Antibody variants against a MarR family regulator

Our target was a DNA-binding transcriptional regulator of the MarR family: MTSTARSLDATELGAYFALIEASSLLRHAVEQQLGEVAGLSYVQFQLLATLGDAPGGSRRMTDLADGVVYSRSGLTYQAQTLERRGLVTRAPAPDDERSVTVSITDEGRAVLADVLPGHVGVVDDLLLAPLTRQDVETLAEILTRARDHMRRTPPRSAARRRRRAAGPGATT

We started from this antibody Fv, with VH and VL each numbered sequentially: VH: EVQLVESGGGLVQPGGSLRLSCAASGFNFKYIVMHWVRQAPGKGLEWVSAITYSGGNTYYADSVKGRFTISRDNSKNTLYLQMNSLRAEDTAVYYCAREVVPHPDFDVSVWGQGTLVTVSS VL: DIQMTQSPSSLSASVGDRVTITCQASQDINVFLNWYQQKPGKAPKLLIYDASSLQTGVPSRFSGSGSGTDFTFTISSLQPEDIATYYCQQYGYRPYTFGQGTKVEIK

This is the structural model for those sequences.
């Protein structure tokens, strides 16, 4: 830590707080829609969508953790919850019995198909409606740049999570 | 308001059959795992059966496997339990319950009040 | 099948006492354990889900802890309306199973 701390100016603070607050408001609204339509949390939806896009509908637990900031125990909890609902299956990986492969079921795909139109509607109404096309392109560019920087230089605890296939507990 | 109302209980002889119903309201029934749980007089709770949202996966306690069939009609918001080859040990209050569903604005767990099934000669 | 061993089978305590009930699973069930309260003639009522999460509207004197195989349910200050039978239930693996229950009475 340096002996001189950097202060954020009004514009930097405004951008930081707006990002945090907009993300929280959007997350709350999408959680509400997912819960009311299909009894899904955002994390559960994210897992199903990731599996739905995966080749063969399957991913290892370790690979699922690479794209998110969750502990392995939190991801295990979410995968087991989806399995009890019949939306995924879990099996030992073919090349390492201590590793688990998670696969989306036909029921999981049907749930995704049913929730997606409303989910897109929430994103459109809350985030996209006040933005021009140029605003959306600029937003995507700047947030992608910031995210990619964060992924290259993760905190020490986040780097351990990426190596160990982990996720936090359930969120609202 | 989320509600579950069981019906169809009654007195039946051993070897007989009975069909229980559970009418659901106040939530999107189609997407929720549903359960039957029973309680013999003076005894503890025993899980009986579960069914996933599409009805594609059904699960049974060993004590009822092959004799009971869980089903659902999502267009009528109704859960069913077909009970065949009934035995005296099946005598119980049968509860309908939905699986816990996280939601910011309402209760995540709901049980019906139960319906009594008595199996005796 | 996963056996749930609940202790004690009954207890008597005074109003204001701390009450502790334990539940042991025969296998690791992670945190997939519920605690229910049942009063005579009534359906069970969920108090605690996922071992430690308090259901909406449940008084804060109720709490739960544990993971894996060993779980604890606590009433921090017993009230007259807490007379009931309490059940743990695992739902990590089908068939789901309940403990045999703990009857709680006031001295």
């Amino acid at each position: 830590m340096t002996s001189t701390a950097r202060s954020l100016d009004a514009t930097e603070l405004g951008a930081y707080f707006a990002l945090i607050e907009a993300s929280s408001l959007l997350r709350h609204a999408v959680e509400q829609q997912l819960g009311e339509v299909a009894g899904l949390s955002y994390v559960q939806f994210q897992l199903l969508a990731t599996l739905g896009d995966a080749p063969g509908g399957s991913r290892r637990m370790t690979d699922l953790a690479d794209g998110v900031v969750y502990s392995r125990s939190g991801l295990t909890y979410q995968a087991q919850t989806l399995e009890r609902r019949g939306l995924v299956t879990r099996a030992p990986a073919p090349d390492d019995e201590r590793s688990v492969t998670v696969s989306i079921t036909d029921e999981g795909r049907a749930v995704l198909a049913d929730v997606l139109p409303g989910h897109v509607g929430v994103v459109d109404d809350l985030l996209l409606a006040p933005l021009t096309r140029q605003d959306v392109e600029t937003l995507a560019e700047i947030l992608t740049r910031a995210r990619d920087h964060m992924r290259r230089t993760p905190p020490r605890s986040a780097a351990r999570r990426r190596r160990r296939a982990a996720g936090p507990g359930a969120t609202t | 308001e989320v509600q579950l109302v069981e019906s169809g209980g009654g007195l039946v002889q051993p070897g007989g059959s009975l069909r229980l119903s559970c009418a659901a309201s106040g939530f999107n029934f189609k997407y929720i795992v549903m359960h039957w749980v029973r309680q013999a007089p003076g005894k503890g709770l025993e899980w009986v059966s579960a069914i996933t949202y599409s009805g594609g996966n059904t699960y049974y306690a060993d004590s009822v496997k092959g004799r009971f069939t869980i089903s659902r009609d999502n267009s009528k918001n109704t859960l069913y339990l077909q009970m065949n080859s009934l035995r005296a040990e099946d005598t119980a209050v049968y509860y309908c319950a939905r699986e816990v569903v996280p939601h910011p604005d309402f209760d995540v767990s709901v049980w019906g009040q139960g319906t009594l099934v008595t199996v005796s000669s | 099948d996963i056996q749930m061993t609940q202790s004690p089978s009954s207890l008597s305590a005074s109003v204001g006492d701390r009450v502790t009930i334990t539940c042991q699973a025969s296998q690791d069930i992670n945190v997939f354990l519920n605690w229910y309260q049942q009063k005579p003639g009534k359906a069970p009522k969920l108090l605690i889900y996922d071992a430690s999460s308090l259901q909406t509207g449940v008084p804060s004197r109720f709490s739960g802890s544990g993971s894996g195989t060993d779980f604890t349910f606590t009433i921090s200050s017993l009230q007259p309306e807490d007379i009931a039978t309490y059940y743990c239930q695992q739902y990590g693996y089908r068939p789901y199973t309940f403990g045999q229950g703990t009857k709680v009475e006031i001295k």

Every structure and outcome I describe was predicted by computation, and none was measured.

Trial 1 was VL F32M+Y93H+R94W. VL F32 lay against target Y77, Q80 and R84, VL Y93 had no steady partner, and VL R94 hydrogen-bonded to the backbone of target R84. Predicted affinity was essentially unaltered, so we kept the starting design. The methionine lost target R84, and VL N30 lost its bond to target Q80. Perhaps in compensation, target R84 gained packing from the tryptophan and a hydrogen bond from VL Y96.

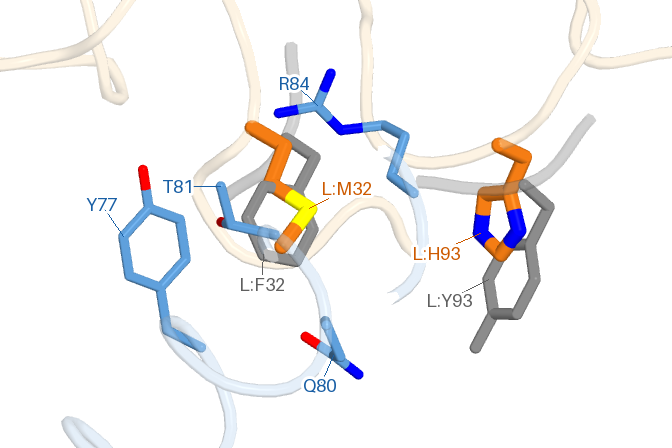
VL F32M+Y93H near target Y77, Q80 and R84, with old side chains gray, new ones orange and target residues blue. Throughout, dashed lines are the polar contacts of just the one model drawn; only those that persist from model to model count as bonds in the text.

Trial 2, VH Y53G, removed a ring that rested on target L87, E107 and V111. In the modelled complex, this variant bound more favorably and became the best design so far. The backbones of VH G53 and S54 both gained hydrogen bonds to target E107, although VL N30 let go of target Q80. Removing the ring probably let the loop bring its backbone up to the carboxylate.

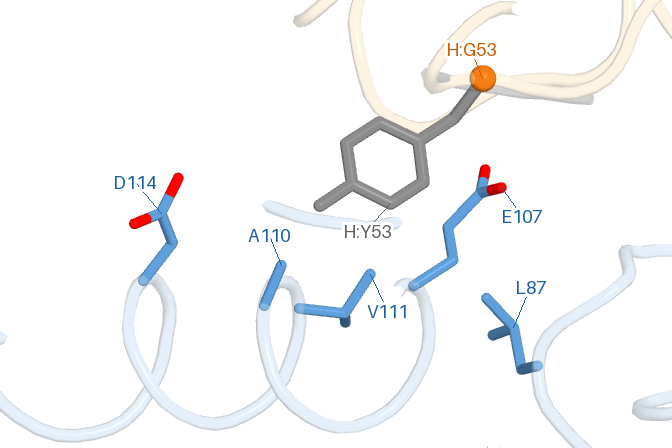
VH Y53G beside target L87, E107 and V111.

Trial 3 combined VH Y31L+E99D+F106H with VL D50Q. VH Y31 packed against target A38, V111 and D114, and hydrogen-bonded to D114 and R85. VH E99 grazed target R84, VH F106 met target G35, and VL D50 packed and hydrogen-bonded with target Y77. My reading of the prediction was that binding weakened greatly, and nothing was kept. No reliable pose emerged, so I could not trace the loss to any contact.

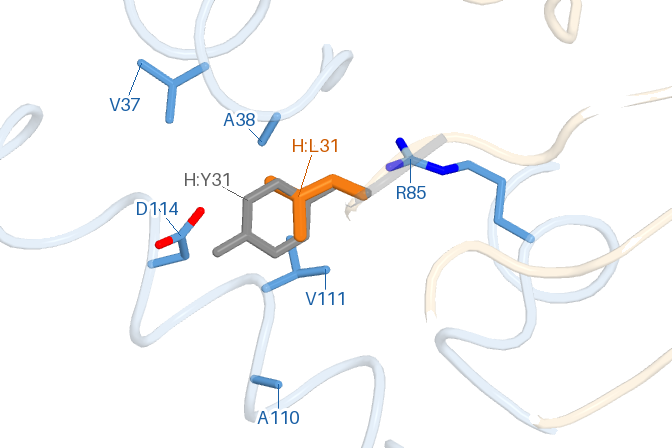
VH Y31L among target A38, R85, V111 and D114.

Trial 4 was VH N28K+S54H+F106N with VL F32W. In that order, the old residues touched target V37, E107, G35, and the patch of Y77, Q80 and R84. Predicted affinity was severely compromised, and the best design so far stood. Again the pose was too uncertain to interpret. The larger side chains may have crowded the interface, but that was only speculation.

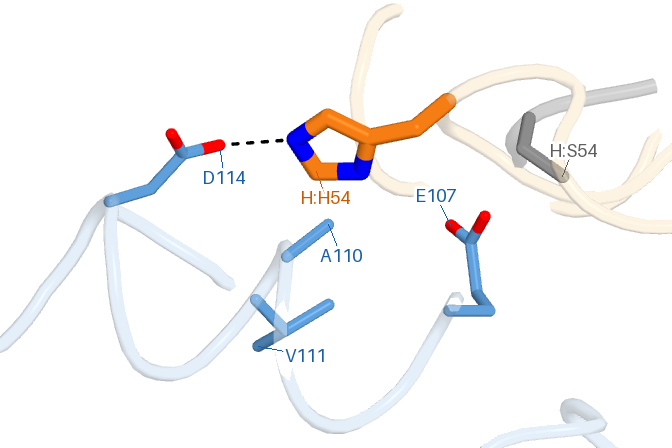
VH S54H near target E107, A110 and V111.

Trial 5 was VH N28T+T52L+H103V. VH N28 leaned on target V37 and bonded to its backbone. VH T52 only brushed target R85, G86 and E107, as VH H103 did target E31, G35 and L40. The variant was modelled to bind more favorably than the best design so far, and all three changes went forward. The threonine now bonded to the backbone of target E36, the leucine packed against target R85, and the valine against target L40 and S41. VL N30 also regained target Q80. Nonpolar side chains had plausibly turned glancing contacts into useful packing.

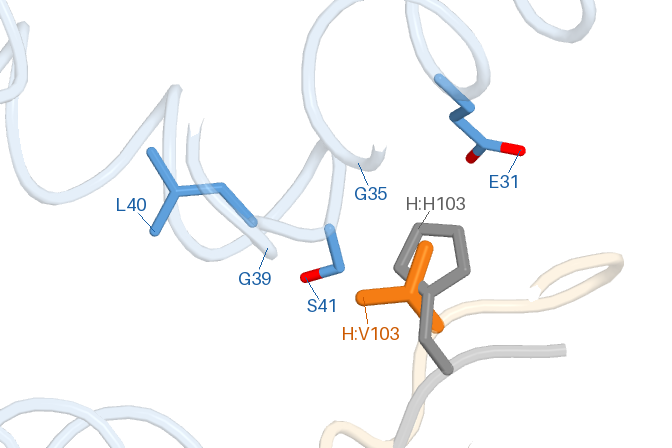
VH H103V beside target G35, L40 and S41.

Trial 6 was VH V33I+V103T+D105E+F106K. The two valines rested on target R85 and on target L40 and S41, respectively. The aspartate skimmed target H28, and the phenylalanine covered target Q32, G35 and E36. From the prediction I expected weaker binding, and the set was dropped. The lysine found no steady partner, the threonine lost target S41, and VH T28 came off target V37. Lost packing seemed the likely cause.

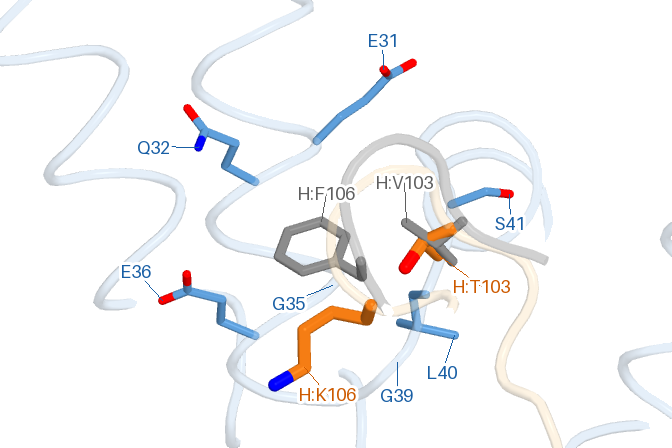
VH V103T+F106K near target Q32, G35, E36, L40 and S41.

Trial 7 was VL Y91E alone. The tyrosine lay against target R84 and hydrogen-bonded to it through its own backbone. Predicted affinity was compromised, so the tyrosine stayed. Glutamate preserved the backbone bond but lost the packing and formed no salt bridge. An opposite charge nearby was apparently not enough to replace a ring against the arginine.

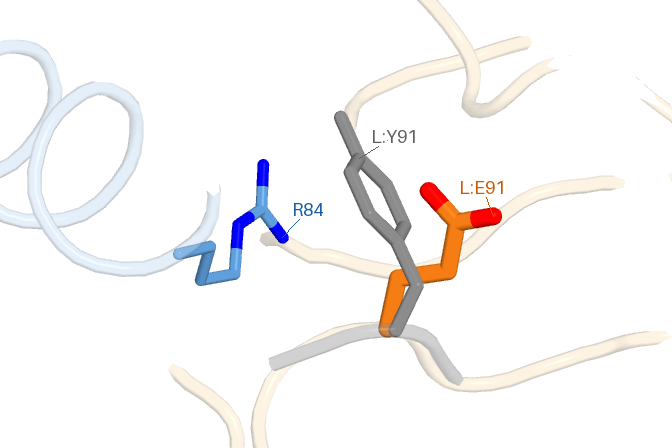
VL Y91E next to target R84.

Trial 8 was VH T28S+I32K+D105L. VH T28 bonded to the backbone of target E36 and packed against V37. VH I32 lightly touched target A38, G39 and R85, and VH D105 grazed target H28. The computed binding was less favorable than for the best design so far, which we retained. Serine bonded to the backbone of target V37 without packing there, and the other two remained marginal. The missing methyl group may have mattered, as may a lysine near target R85.

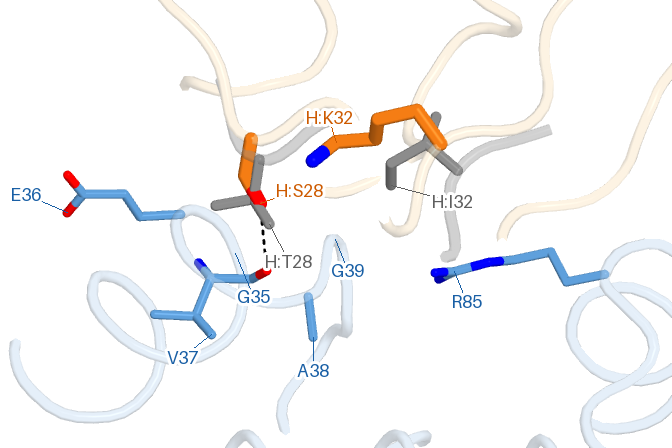
VH T28S+I32K near target E36, V37, G39 and R85.

Trial 9 joined VH S54I+P102V to VL F32E+Y93Q. The VH S54 backbone bonded to target E107, VH P102 brushed target Y77, VL F32 covered target Y77, Q80 and R84, and VL Y93 had no lasting contact. I took the prediction to mean much weaker binding, and we kept none of it. The glutamate did form a salt bridge with target R84, and the isoleucine packed against target E107, A110 and V111. But the backbone bond to E107 disappeared, and VL positions 30 and 32 both lost target Q80, which perhaps outweighed those gains.

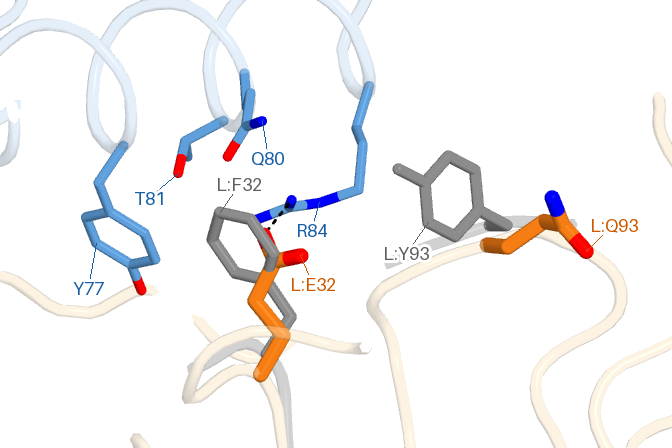
VL F32E+Y93Q beside target Y77, Q80 and R84.

Trial 10 was VH S54G+G56S with VL Y91D. VH S54 had its backbone bond to target E107, VH G56 had no steady contact, and VL Y91 held target R84. Predicted affinity was about the same, so the best design so far remained. Glycine preserved the bond to target E107, and aspartate, unlike the earlier glutamate at VL 91, made a salt bridge with target R84. That may have offset the lost ring, though the accompanying changes could also have compensated.

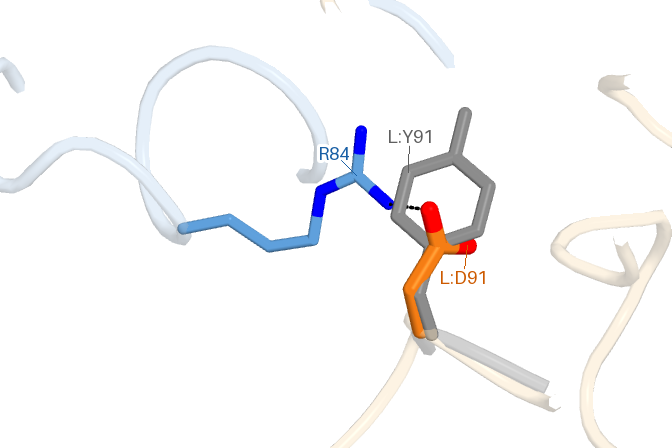
VL Y91D next to target R84.

Trial 11 paired VH V33Q+F106Y with VL N30L+Y91L. VH V33 sat on target R85, and VH F106 on target Q32, G35 and E36. VL N30 bonded to target Q80, and VL Y91 to target R84. In the modelled complex, this variant bound far less favorably and was set aside. The glutamine lost target R85, VL L91 hardly reached target R84, and VL V31 left target Y77. A new salt bridge from VL D50 to target R84 apparently could not make up for the looser packing.

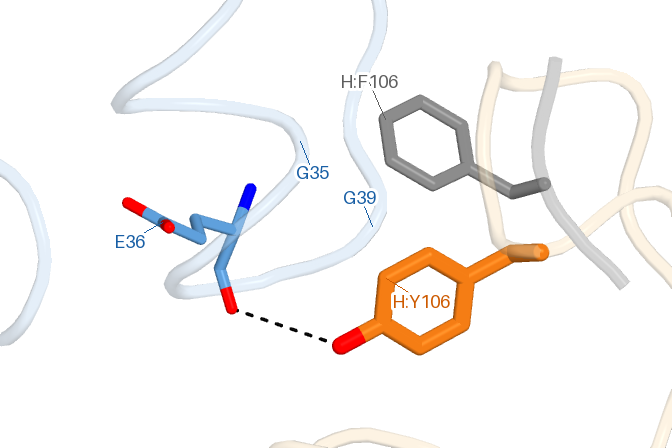
VH F106Y near target G35, E36 and G39, with the old binder laid onto the new pose.

Trial 12, VH L52T, put threonine back where leucine lay against target R85. My expectation from the modelling was weaker binding, so leucine stayed. Threonine made only glancing contact with target R85 and E107. This single change suggested that the leucine had contributed in trial 5, probably by reaching the nonpolar stretch of the arginine side chain.

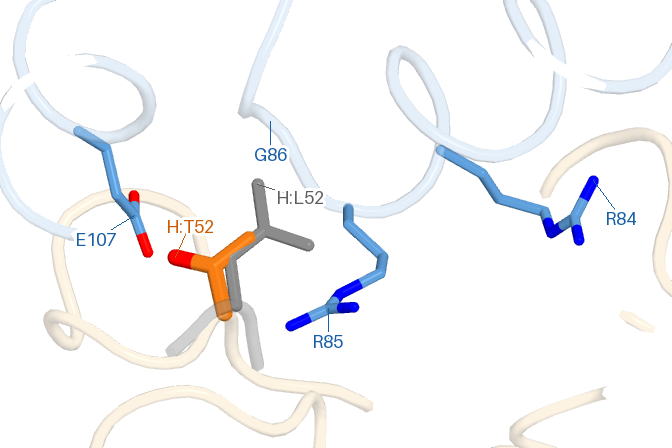
VH L52T beside target R85, G86 and E107.

Trial 13, VH L52G, removed that same side chain from target R85 altogether. Predicted affinity fell sharply, and we again kept leucine. There was no trustworthy pose to inspect, but the order of leucine, threonine and glycine fitted a need for nonpolar bulk here.

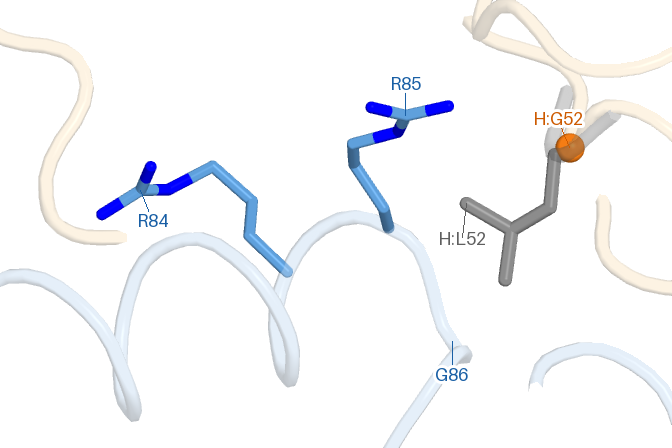
VH L52G beside target R84, R85 and G86.

Trial 14 was VH T28N+Y31H+S54G with VL G92L. VH T28 touched target E36 and V37, and VH Y31 engaged target R85, A110, V111 and D114. VH S54 bonded to target E107, while VL G92 scarcely reached target R84. This variant was computed to bind more favorably than the best design so far, and replaced it. Asparagine bonded to the backbone of target V37, histidine kept the bonds to target R85 and D114, and glycine kept the one to target E107. Leucine added packing against target Q80, while VL F32 lost target R84. The added packing may have helped, but no change was tested alone.

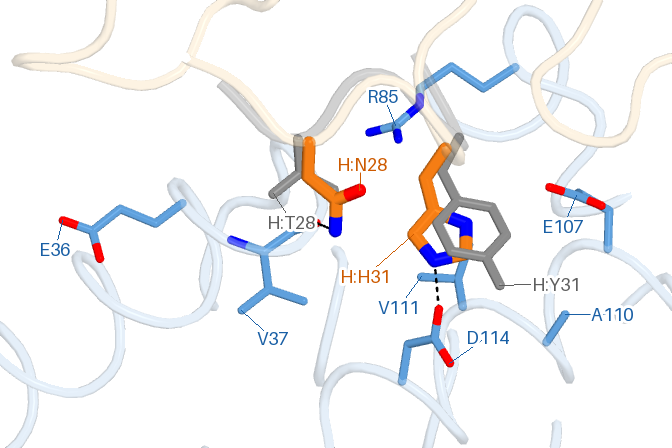
VH Y31H+T28N among target V37, R85, V111 and D114.

That variant ranked best overall, with predicted binding far better than the start and a moderately confident interface. It carried VH Y31H+T52L+Y53G+S54G+H103V and VL G92L: VH: EVQLVESGGGLVQPGGSLRLSCAASGFNFKHIVMHWVRQAPGKGLEWVSAILGGGGNTYYADSVKGRFTISRDNSKNTLYLQMNSLRAEDTAVYYCAREVVPVPDFDVSVWGQGTLVTVSS VL: DIQMTQSPSSLSASVGDRVTITCQASQDINVFLNWYQQKPGKAPKLLIYDASSLQTGVPSRFSGSGSGTDFTFTISSLQPEDIATYYCQQYLYRPYTFGQGTKVEIK

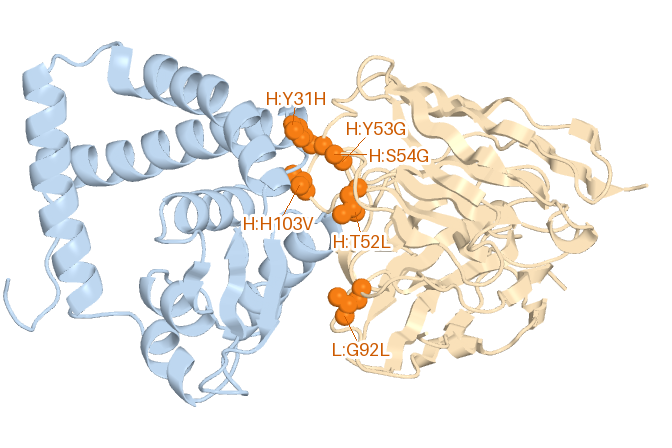
The whole final complex, with the target pale blue, the binder pale orange and side chains that differ from the start as orange spheres.

So what did this target want? The predictions favored packing against its two arginines, with VH L52 and V33 on target R85 and the VL Y91 ring on target R84, which also formed a salt bridge with VH E99. They preferred glycine to tyrosine at VH 53, with the loop backbone bonding to target E107. In the best model, VH K30 and H31 gave target D114 charged and polar partners, and VH N28, V101, V103 and F106 covered target G35 to L40, largely through nonpolar contact. Target Y77 and Q80 took packing from VL V31, F32 and L92, and hydrogen bonds from VL N30 and D50.

The predictions disfavored shrinking VH L52. They also gave no reward to variants that traded contacting rings for charges at VL 91, VL 32 or VH 106, even when a salt bridge formed, although only VL Y91E tested that trade on its own.